Client: The target is the Ras-associating domain of human Ras and Rab interactor 2: FQNYLRVAFQEVNSGCTGKTLLVRPYITTEDVCQICAEKFKVGDPEEYSLFLFVDETWQQLAEDTYPQKIKAELHSRPQPHIFHFVYKRIKN

The starting antibody Fv, numbered sequentially along each chain, is: VH: QVQLQESGAGLVKPSETLSLTCGVAGGSISKYDWSWIRQPPGKGLEWIGEILYLGLTNYNPSLKSRVTISVDTSKSQFSLKLSSVTAADTAVYYCAREATFATGFALLEYWGQGTLVTVSS VL: DIQMTQSPSILSASVGDRVTITCRASQSIGHGLAWYQQKPGKAPTLVIYDASTLHSGVPSRFSGTESGTEFTLTISSLQPDDFATYYCQQVKDTPFTFGQGTKLEIK

Computed backbone of the complex, before any changes:
Amino acid sequence: FQNYLRVAFQEVNSGCTGKTLLVRPYITTEDVCQICAEKFKVGDPEEYSLFLFVDETWQQLAEDTYPQKIKAELHSRPQPHIFHFVYKRIKN
Amino acid sequence: QVQLQESGAGLVKPSETLSLTCGVAGGSISKYDWSWIRQPPGKGLEWIGEILYLGLTNYNPSLKSRVTISVDTSKSQFSLKLSSVTAADTAVYYCAREATFATGFALLEYWGQGTLVTVSS
Amino acid sequence: DIQMTQSPSILSASVGDRVTITCRASQSIGHGLAWYQQKPGKAPTLVIYDASTLHSGVPSRFSGTESGTEFTLTISSLQPDDFATYYCQQVKDTPFTFGQGTKLEIK
Repeated sequence: FQNYLRVAFQEVNSGCTGKTLLVRPYITTEDVCQICAEKFKVGDPEEYSLFLFVDETWQQLAEDTYPQKIKAELHSRPQPHIFHFVYKRIKN
Repeated sequence: QVQLQESGAGLVKPSETLSLTCGVAGGSISKYDWSWIRQPPGKGLEWIGEILYLGLTNYNPSLKSRVTISVDTSKSQFSLKLSSVTAADTAVYYCAREATFATGFALLEYWGQGTLVTVSS
Repeated sequence: DIQMTQSPSILSASVGDRVTITCRASQSIGHGLAWYQQKPGKAPTLVIYDASTLHSGVPSRFSGTESGTEFTLTISSLQPDDFATYYCQQVKDTPFTFGQGTKLEIK
């Protein structure tokens, strides 16, 4: 498995910032959110979550999910699927 | 197979806006990540920015206040605007599609042929 | 920003030579490095990604290795088609910066 996870950080009043995180294969969504809160210096991390955008839909990822496993499953599909992990505020 | 072609004015006056369009043939435009790259004559490559499938943009901080990248799905095109140009913006400009086999990495798999834009002083 | 320092700037070699081009990152980028080949008047083409994985259709004489923040592109037996300019690019964090390039010329 690759030990990278690219995350887009979406701010309310600005564009996005992309970071590629060096992560272990078994990292949880909760751990990724903690890393994102530190890297992007958010002051209210409880208001943010990691989201998956795939197949023109958004999904908020539960804290006990594994983004690297999700990435591997998406790459294994017979057809290419473009997807993005986005760290953003929970409310729209 | 996807084919990319840059188009736009090859000569731009200082202080004006450079405007380029990348036409996309042989594939959908709205389901991929797209990039712009430039190369001043005789010099190296510089990443300008990208627009992701979901519509988010990432710009080189050195250009951020002057750059806009957008997609027009109805015309199968994406575009670059660079405002307030100077002679330093003279370069060959390339559009590119990011690789699908490594989503999450900005790997530039398909490139346009490039178009020279000269900023006259 | 992550700086990529590429060396040498110019490399003269003959067909059949083994050549090595080096790129150093200003900080850790893990495996987040790509190599591109560019011929005069043409767009770059992807050669290697993830530091060592050959892109589809790239001859096996090309290889990539890494040690810490130092990355190496090797051509084991140079062919006429390999004379070009080579660029590394870090793909870890935006802006995705390139090295300054290495021009590989016929000796």

Consultant: Every structure and outcome here comes from prediction rather than measurement.

Client: The first mutant combines VH D33R, E98D and T103W, whose original residues have no reliably placed contacts. Does it weaken binding?

Consultant: Yes, it is predicted to. Neither version docks convincingly, so contacts cannot explain the loss, and no single substitution can be blamed.

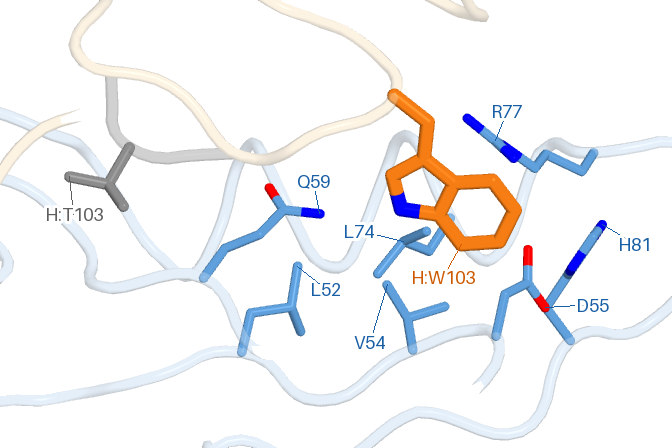
VH T103W near target L74, R77 and H81, with the old binder laid onto the new pose (old side chain gray, new orange, target residues blue). The close-ups each come from a single predicted structure, whose polar contacts are dashed; a bond that most other predictions lack is treated as absent in the text.

Client: Again from the start, with no known contacts, what is the effect of VH Y53R, T57M and F105E?

Consultant: Negative, by prediction. Trading two aromatic rings for charges may remove useful packing surface, but without a trustworthy pose that is a guess.

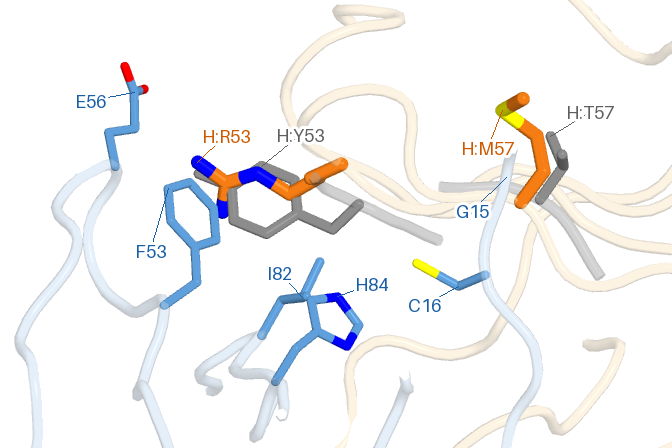
VH Y53R and T57M, with target C16, F53, E56 and I82.

Client: Imagine the start, its contacts still uncertain, with only VH F105M, VL H31Y and VL G32V. How would its affinity compare?

Consultant: Predicted affinity is higher, making this the best design so far. A credible pose emerges: VH M105 rests on target Y4, VL Y31 meets target F1 and Y4, and VL V32 grazes target T20. Packing around Y4 plausibly helps, though this mutant cannot separate the three contributions.

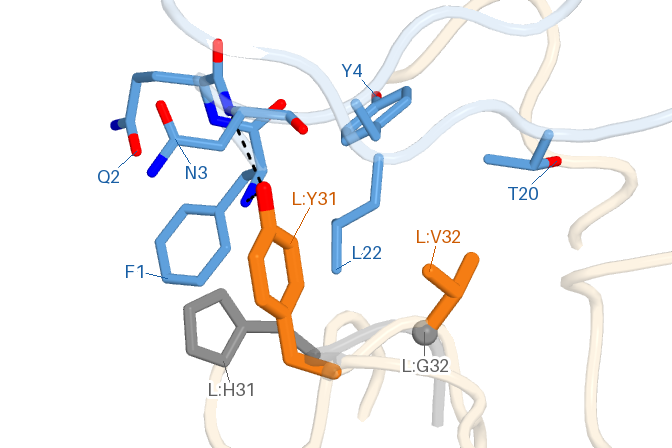
VL H31Y and G32V, with target F1, Y4 and T20.

Client: In that design, the VL V91 backbone hydrogen-bonds to target T20. Does VL V91Y weaken binding?

Consultant: No, predicted binding looks unaffected, and valine stays. Tyrosine only brushes target R6 and T20. Elsewhere, VH T103 exchanges packing on target F83 for H84, one of several shifts that may cancel out.

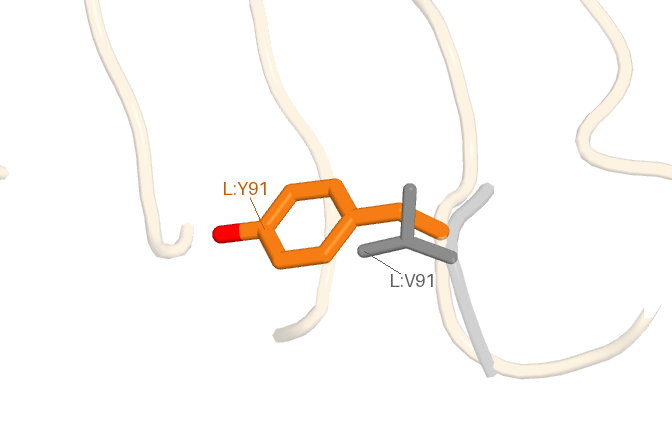
VL V91Y, with no target residue close enough to draw.

Client: VH N58 lies against target T17. What does VH N58Q do to binding?

Consultant: Negative, in the model. Glutamine touches target C16 and T17 and hydrogen-bonds to the G18 backbone, gains that do not explain the decline. Perhaps the longer side chain nudges the binder, since VL Y31 also moves from target F1 to Q2.

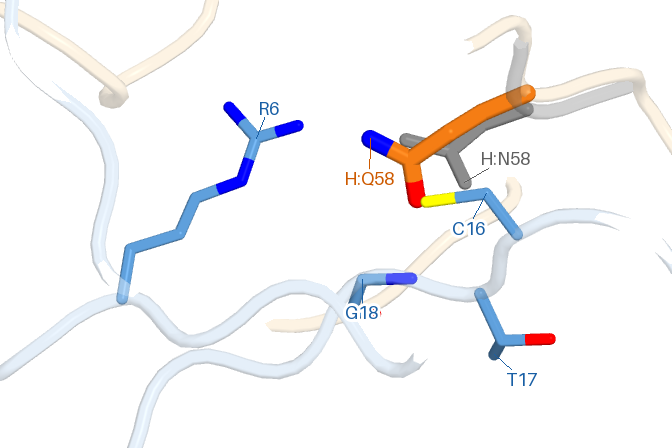
VH N58Q, with target C16, T17 and G18.

Client: Suppose the only change is VL V91N, at the valine whose backbone bonds to target T20. How does affinity compare?

Consultant: It is predicted to be comparable, so valine remains. Asparagine skims target R6 and T20. VH E50 loses its salt bridge to target R6, possibly offset by new hydrogen bonds from VH Y53 to the target backbone at D55 and I82.

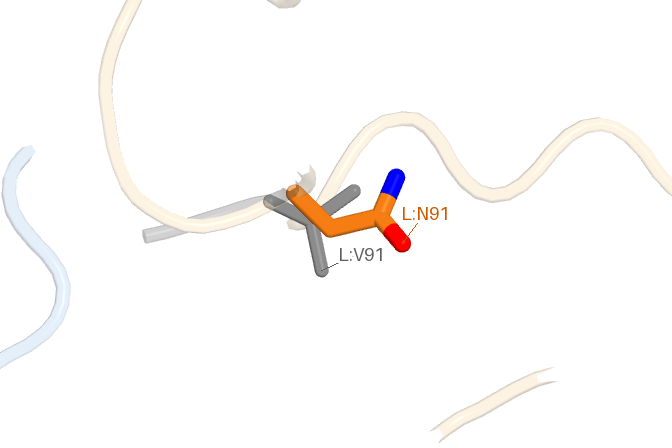
VL V91N, with no target residue near enough to show.

Client: Back at the asparagine touching target T17, does VH N58D weaken binding?

Consultant: No, it strengthens predicted binding and is carried forward. Aspartate contacts target C16 and T17 and bonds to the G18 backbone. Beside it, VH T57 now pairs backbone to backbone with target S14 and C16, and VH L56 meets S14. Glutamine makes the same direct contacts, so the advantage probably lies in a shorter side chain letting its neighbours settle against the target.

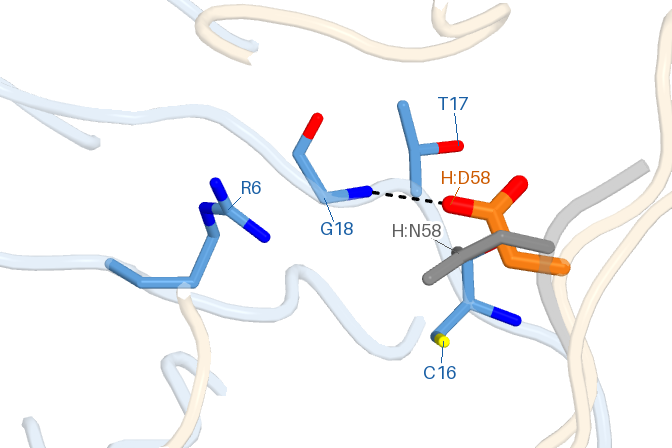
VH N58D, with target C16, T17 and G18.

Client: VH D58G removes that side chain from target C16, T17 and G18. What is the effect?

Consultant: Probably negative, though the prediction leaves some doubt. Glycine hardly reaches target C16, and VH L56 and T57 lose their packing and backbone pairing with target S14. A side chain here seems to support the adjoining contacts, and aspartate stays.

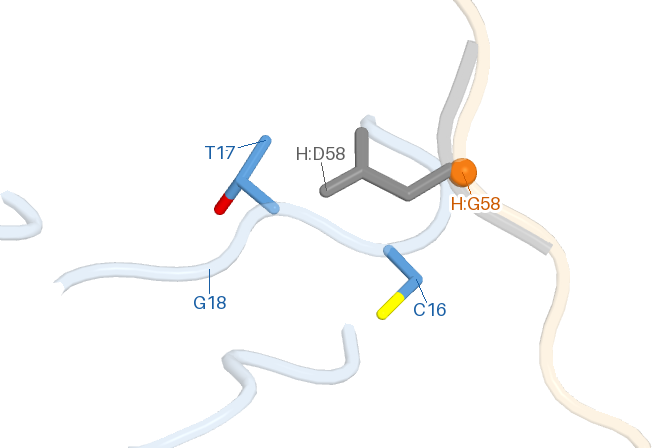
VH D58G, with target C16, T17 and G18.

Client: VH M105 sits against target Y4. Imagine restoring the original residue with VH M105F. How would affinity compare?

Consultant: Modelled affinity is roughly unchanged, and methionine is kept. Phenylalanine also packs against target Y4, so either hydrophobic side chain appears adequate. This suggests the earlier triple mutant owes more to one or both VL substitutions.

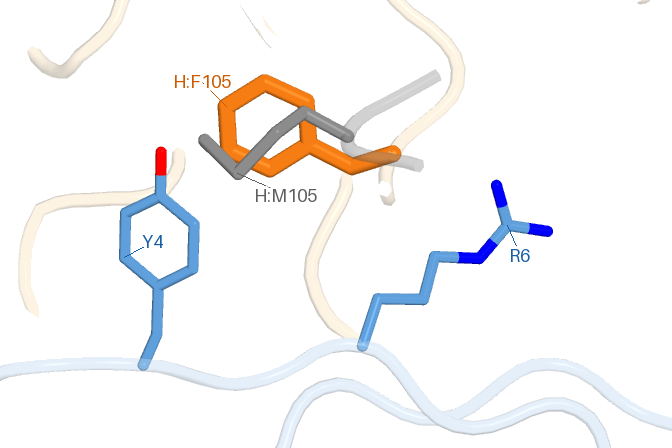
VH M105F, with target Y4 and R6.

Client: Does VH D58T, replacing the aspartate that contacts target C16, T17 and G18, weaken binding?

Consultant: No, computed binding holds steady, and aspartate is retained. Threonine still touches target C16 and T17 but bonds to the backbone of C16 instead of G18. Some neighbouring contacts with target S14 disappear, while VL gains others with Y4 and G18. Negative charge therefore seems dispensable here.

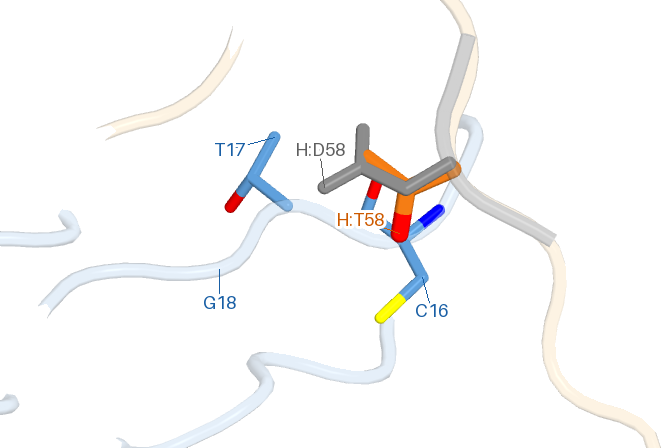
VH D58T, with target C16, T17 and G18.

Client: VH T57 pairs its backbone with target S14 and C16, and its hydroxyl also bonds to S14. What is the effect of VH T57L?

Consultant: Neutral, as predicted, so threonine stays. Leucine gives up the hydroxyl bond but preserves both backbone pairings, which suggests the main chain does most of the work here.

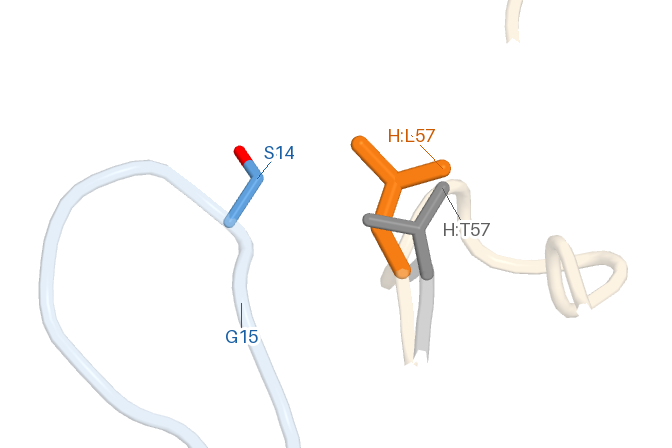
VH T57L, with target S14 and G15.

Client: VH A102 has no lasting contact with the target. Picture the best design so far with only VH A102P. How does affinity compare?

Consultant: Expected affinity is higher, and proline is adopted. It only grazes target Y4, but VH T100 now reaches target P80, and VH F101 meets target H75. Proline restricts the backbone, so it may hold CDR-H3 in a shape that presents those neighbours well.

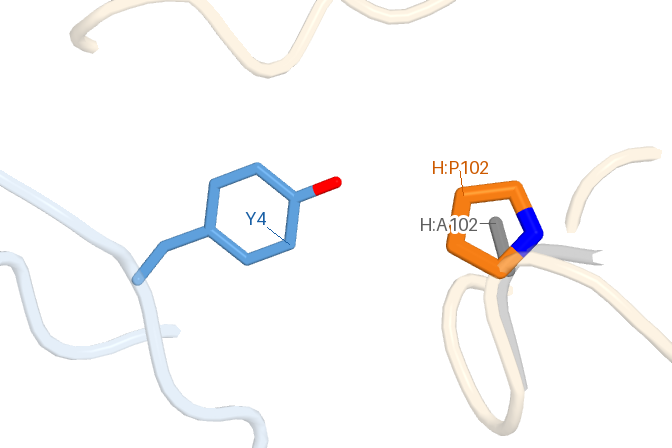
VH A102P, with target Y4.

Client: VH T103 bonds to the backbone of target H81 and leans on I82 and F83. Does VH T103F weaken binding?

Consultant: No, predicted binding is about the same, and the substitution is set aside. Phenylalanine keeps the packing without the hydrogen bond. New contacts from VH F101 and P102 to the target's N-terminus may compensate.

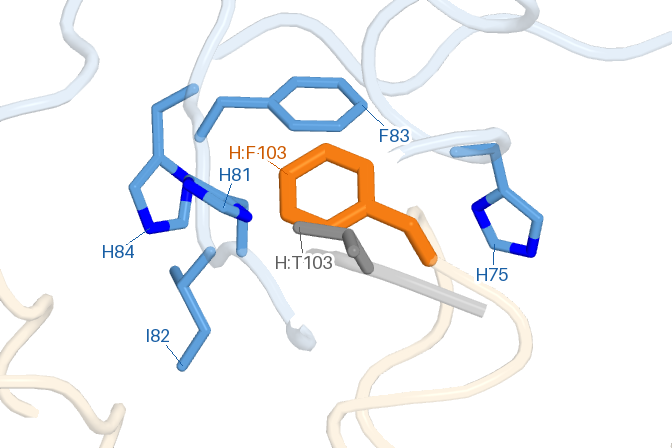
VH T103F, with target H81, I82 and F83.

Client: The VL V91 backbone now bonds to target R6. What is the effect of VL V91Y in this setting?

Consultant: Negative, the prediction says. Tyrosine again only skims target R6 and T20, while VH Y53 loses its packing on target I82, and VH D58 on target T17. The same substitution is neutral in the earlier design, so this interface may have less room to adjust to a bulky ring.

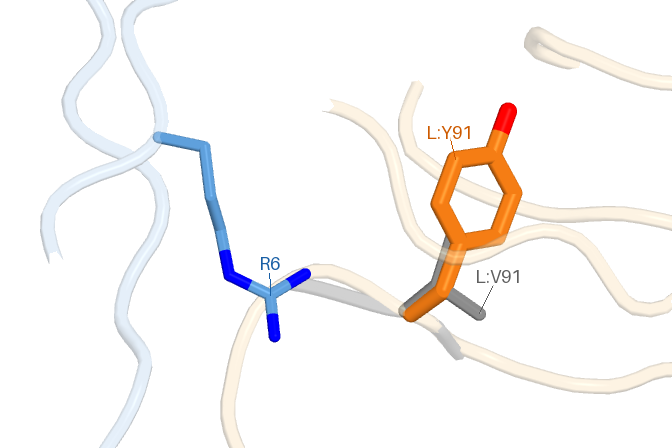
VL V91Y, with target R6.

Client: Imagine only VH T103S, trimming the threonine that touches target H81, I82 and F83. How would affinity compare?

Consultant: Computed affinity is higher, and this becomes the best design so far. Serine hydrogen-bonds to the backbones of target H81 and F83 and still packs against F83, while its own backbone bonds to target H75. Losing the methyl group probably lets the hydroxyl sit where it can make more bonds.

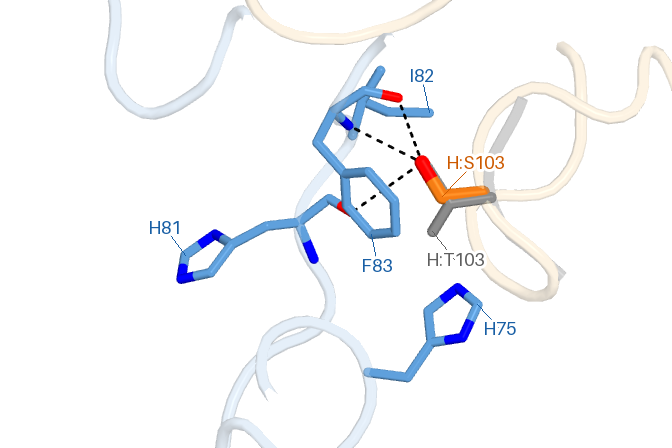
VH T103S, with target H75, H81 and F83.

Client: The VH G104 backbone bonds to target R6, which VH A106 brushes. VL K92 bonds to target T20, packs against T20 and L22, and lies near the similarly charged K39. Do VH G104D, VH A106V and VL K92L together weaken binding?

Consultant: Yes, predicted binding is far weaker, so none is kept. VH D104 engages target Y4 and forms a salt bridge with K71, but lacks the backbone bond to R6. VH V106 presses on R6, and VL L92 keeps only packing and backbone pairing with target T20. VH F101 and S103 lose their contacts with target H75. Replacing a flexible glycine may distort the loop, but any of the three could be responsible.

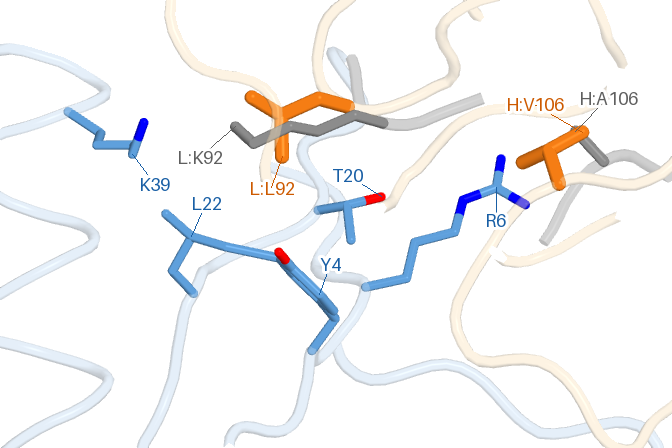
VL K92L and VH A106V, with target R6, T20, L22 and K39.

Client: VL V32 now rests against target Y4. What is the effect of VL V32F?

Consultant: Neutral, by prediction, so valine stays. The ring reaches both target Y4 and T20, but Y4 loses its packing with VH M105 and its hydrogen bond with VL D50. Extra bulk seems merely to trade one contact for another.

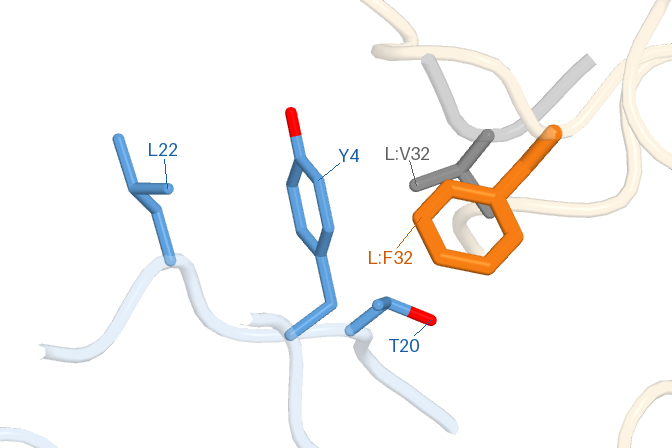
VL V32F, with target Y4, T20 and L22.

Client: Which design is best overall?

Consultant: The one carrying VH N58D, A102P, T103S and F105M with VL H31Y and G32V. It is predicted to bind far better than the start, and its interface is modelled with confidence. Its sequence is: VH: QVQLQESGAGLVKPSETLSLTCGVAGGSISKYDWSWIRQPPGKGLEWIGEILYLGLTDYNPSLKSRVTISVDTSKSQFSLKLSSVTAADTAVYYCAREATFPSGMALLEYWGQGTLVTVSS VL: DIQMTQSPSILSASVGDRVTITCRASQSIGYVLAWYQQKPGKAPTLVIYDASTLHSGVPSRFSGTESGTEFTLTISSLQPDDFATYYCQQVKDTPFTFGQGTKLEIK

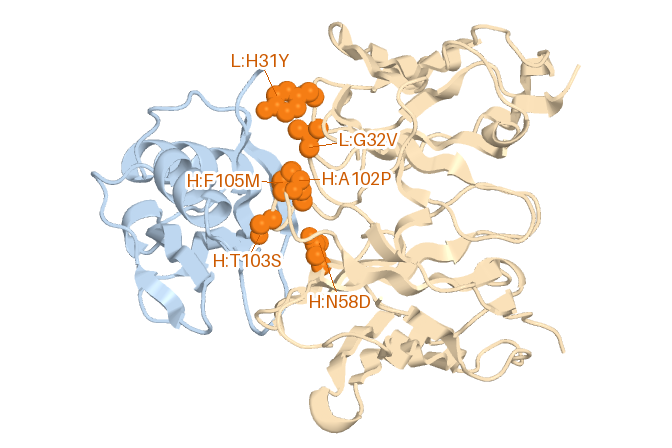
The final complex, with the target pale blue, the binder pale orange and side chains that differ from the start as orange spheres.

Client: What does this target want from a binder?

Consultant: The predictions favor hydrogen bonds to its exposed backbone. VH T57 and D58 follow target S14 to G18, while VL K92, D93 and T94 continue along G18 to T20. VH position 57 tolerates leucine, but 58 does best with compact, polar aspartate or threonine. In CDR-H3, proline at 102 and serine at 103 are favored, apparently fitting the loop against target H75 and P80 to F83.

They also favor hydrophobic cover for target Y4, from VL Y31, valine or phenylalanine at VL 32, and methionine or phenylalanine at VH 105. VH Y53 and L54 cover the target patch of F53, W58, I82 and H84, and the backbones of VH G104 and VL V91 hold target R6, although of these four only V91 is varied alone.

The predictions argue against glutamine and probably glycine at VH 58, tyrosine at VL 91 in the refined interface, and both charge-introducing triple mutants of the start. Above all, they disfavor combining VH G104D, VH A106V and VL K92L, where new salt bridges fail to make up for what is lost.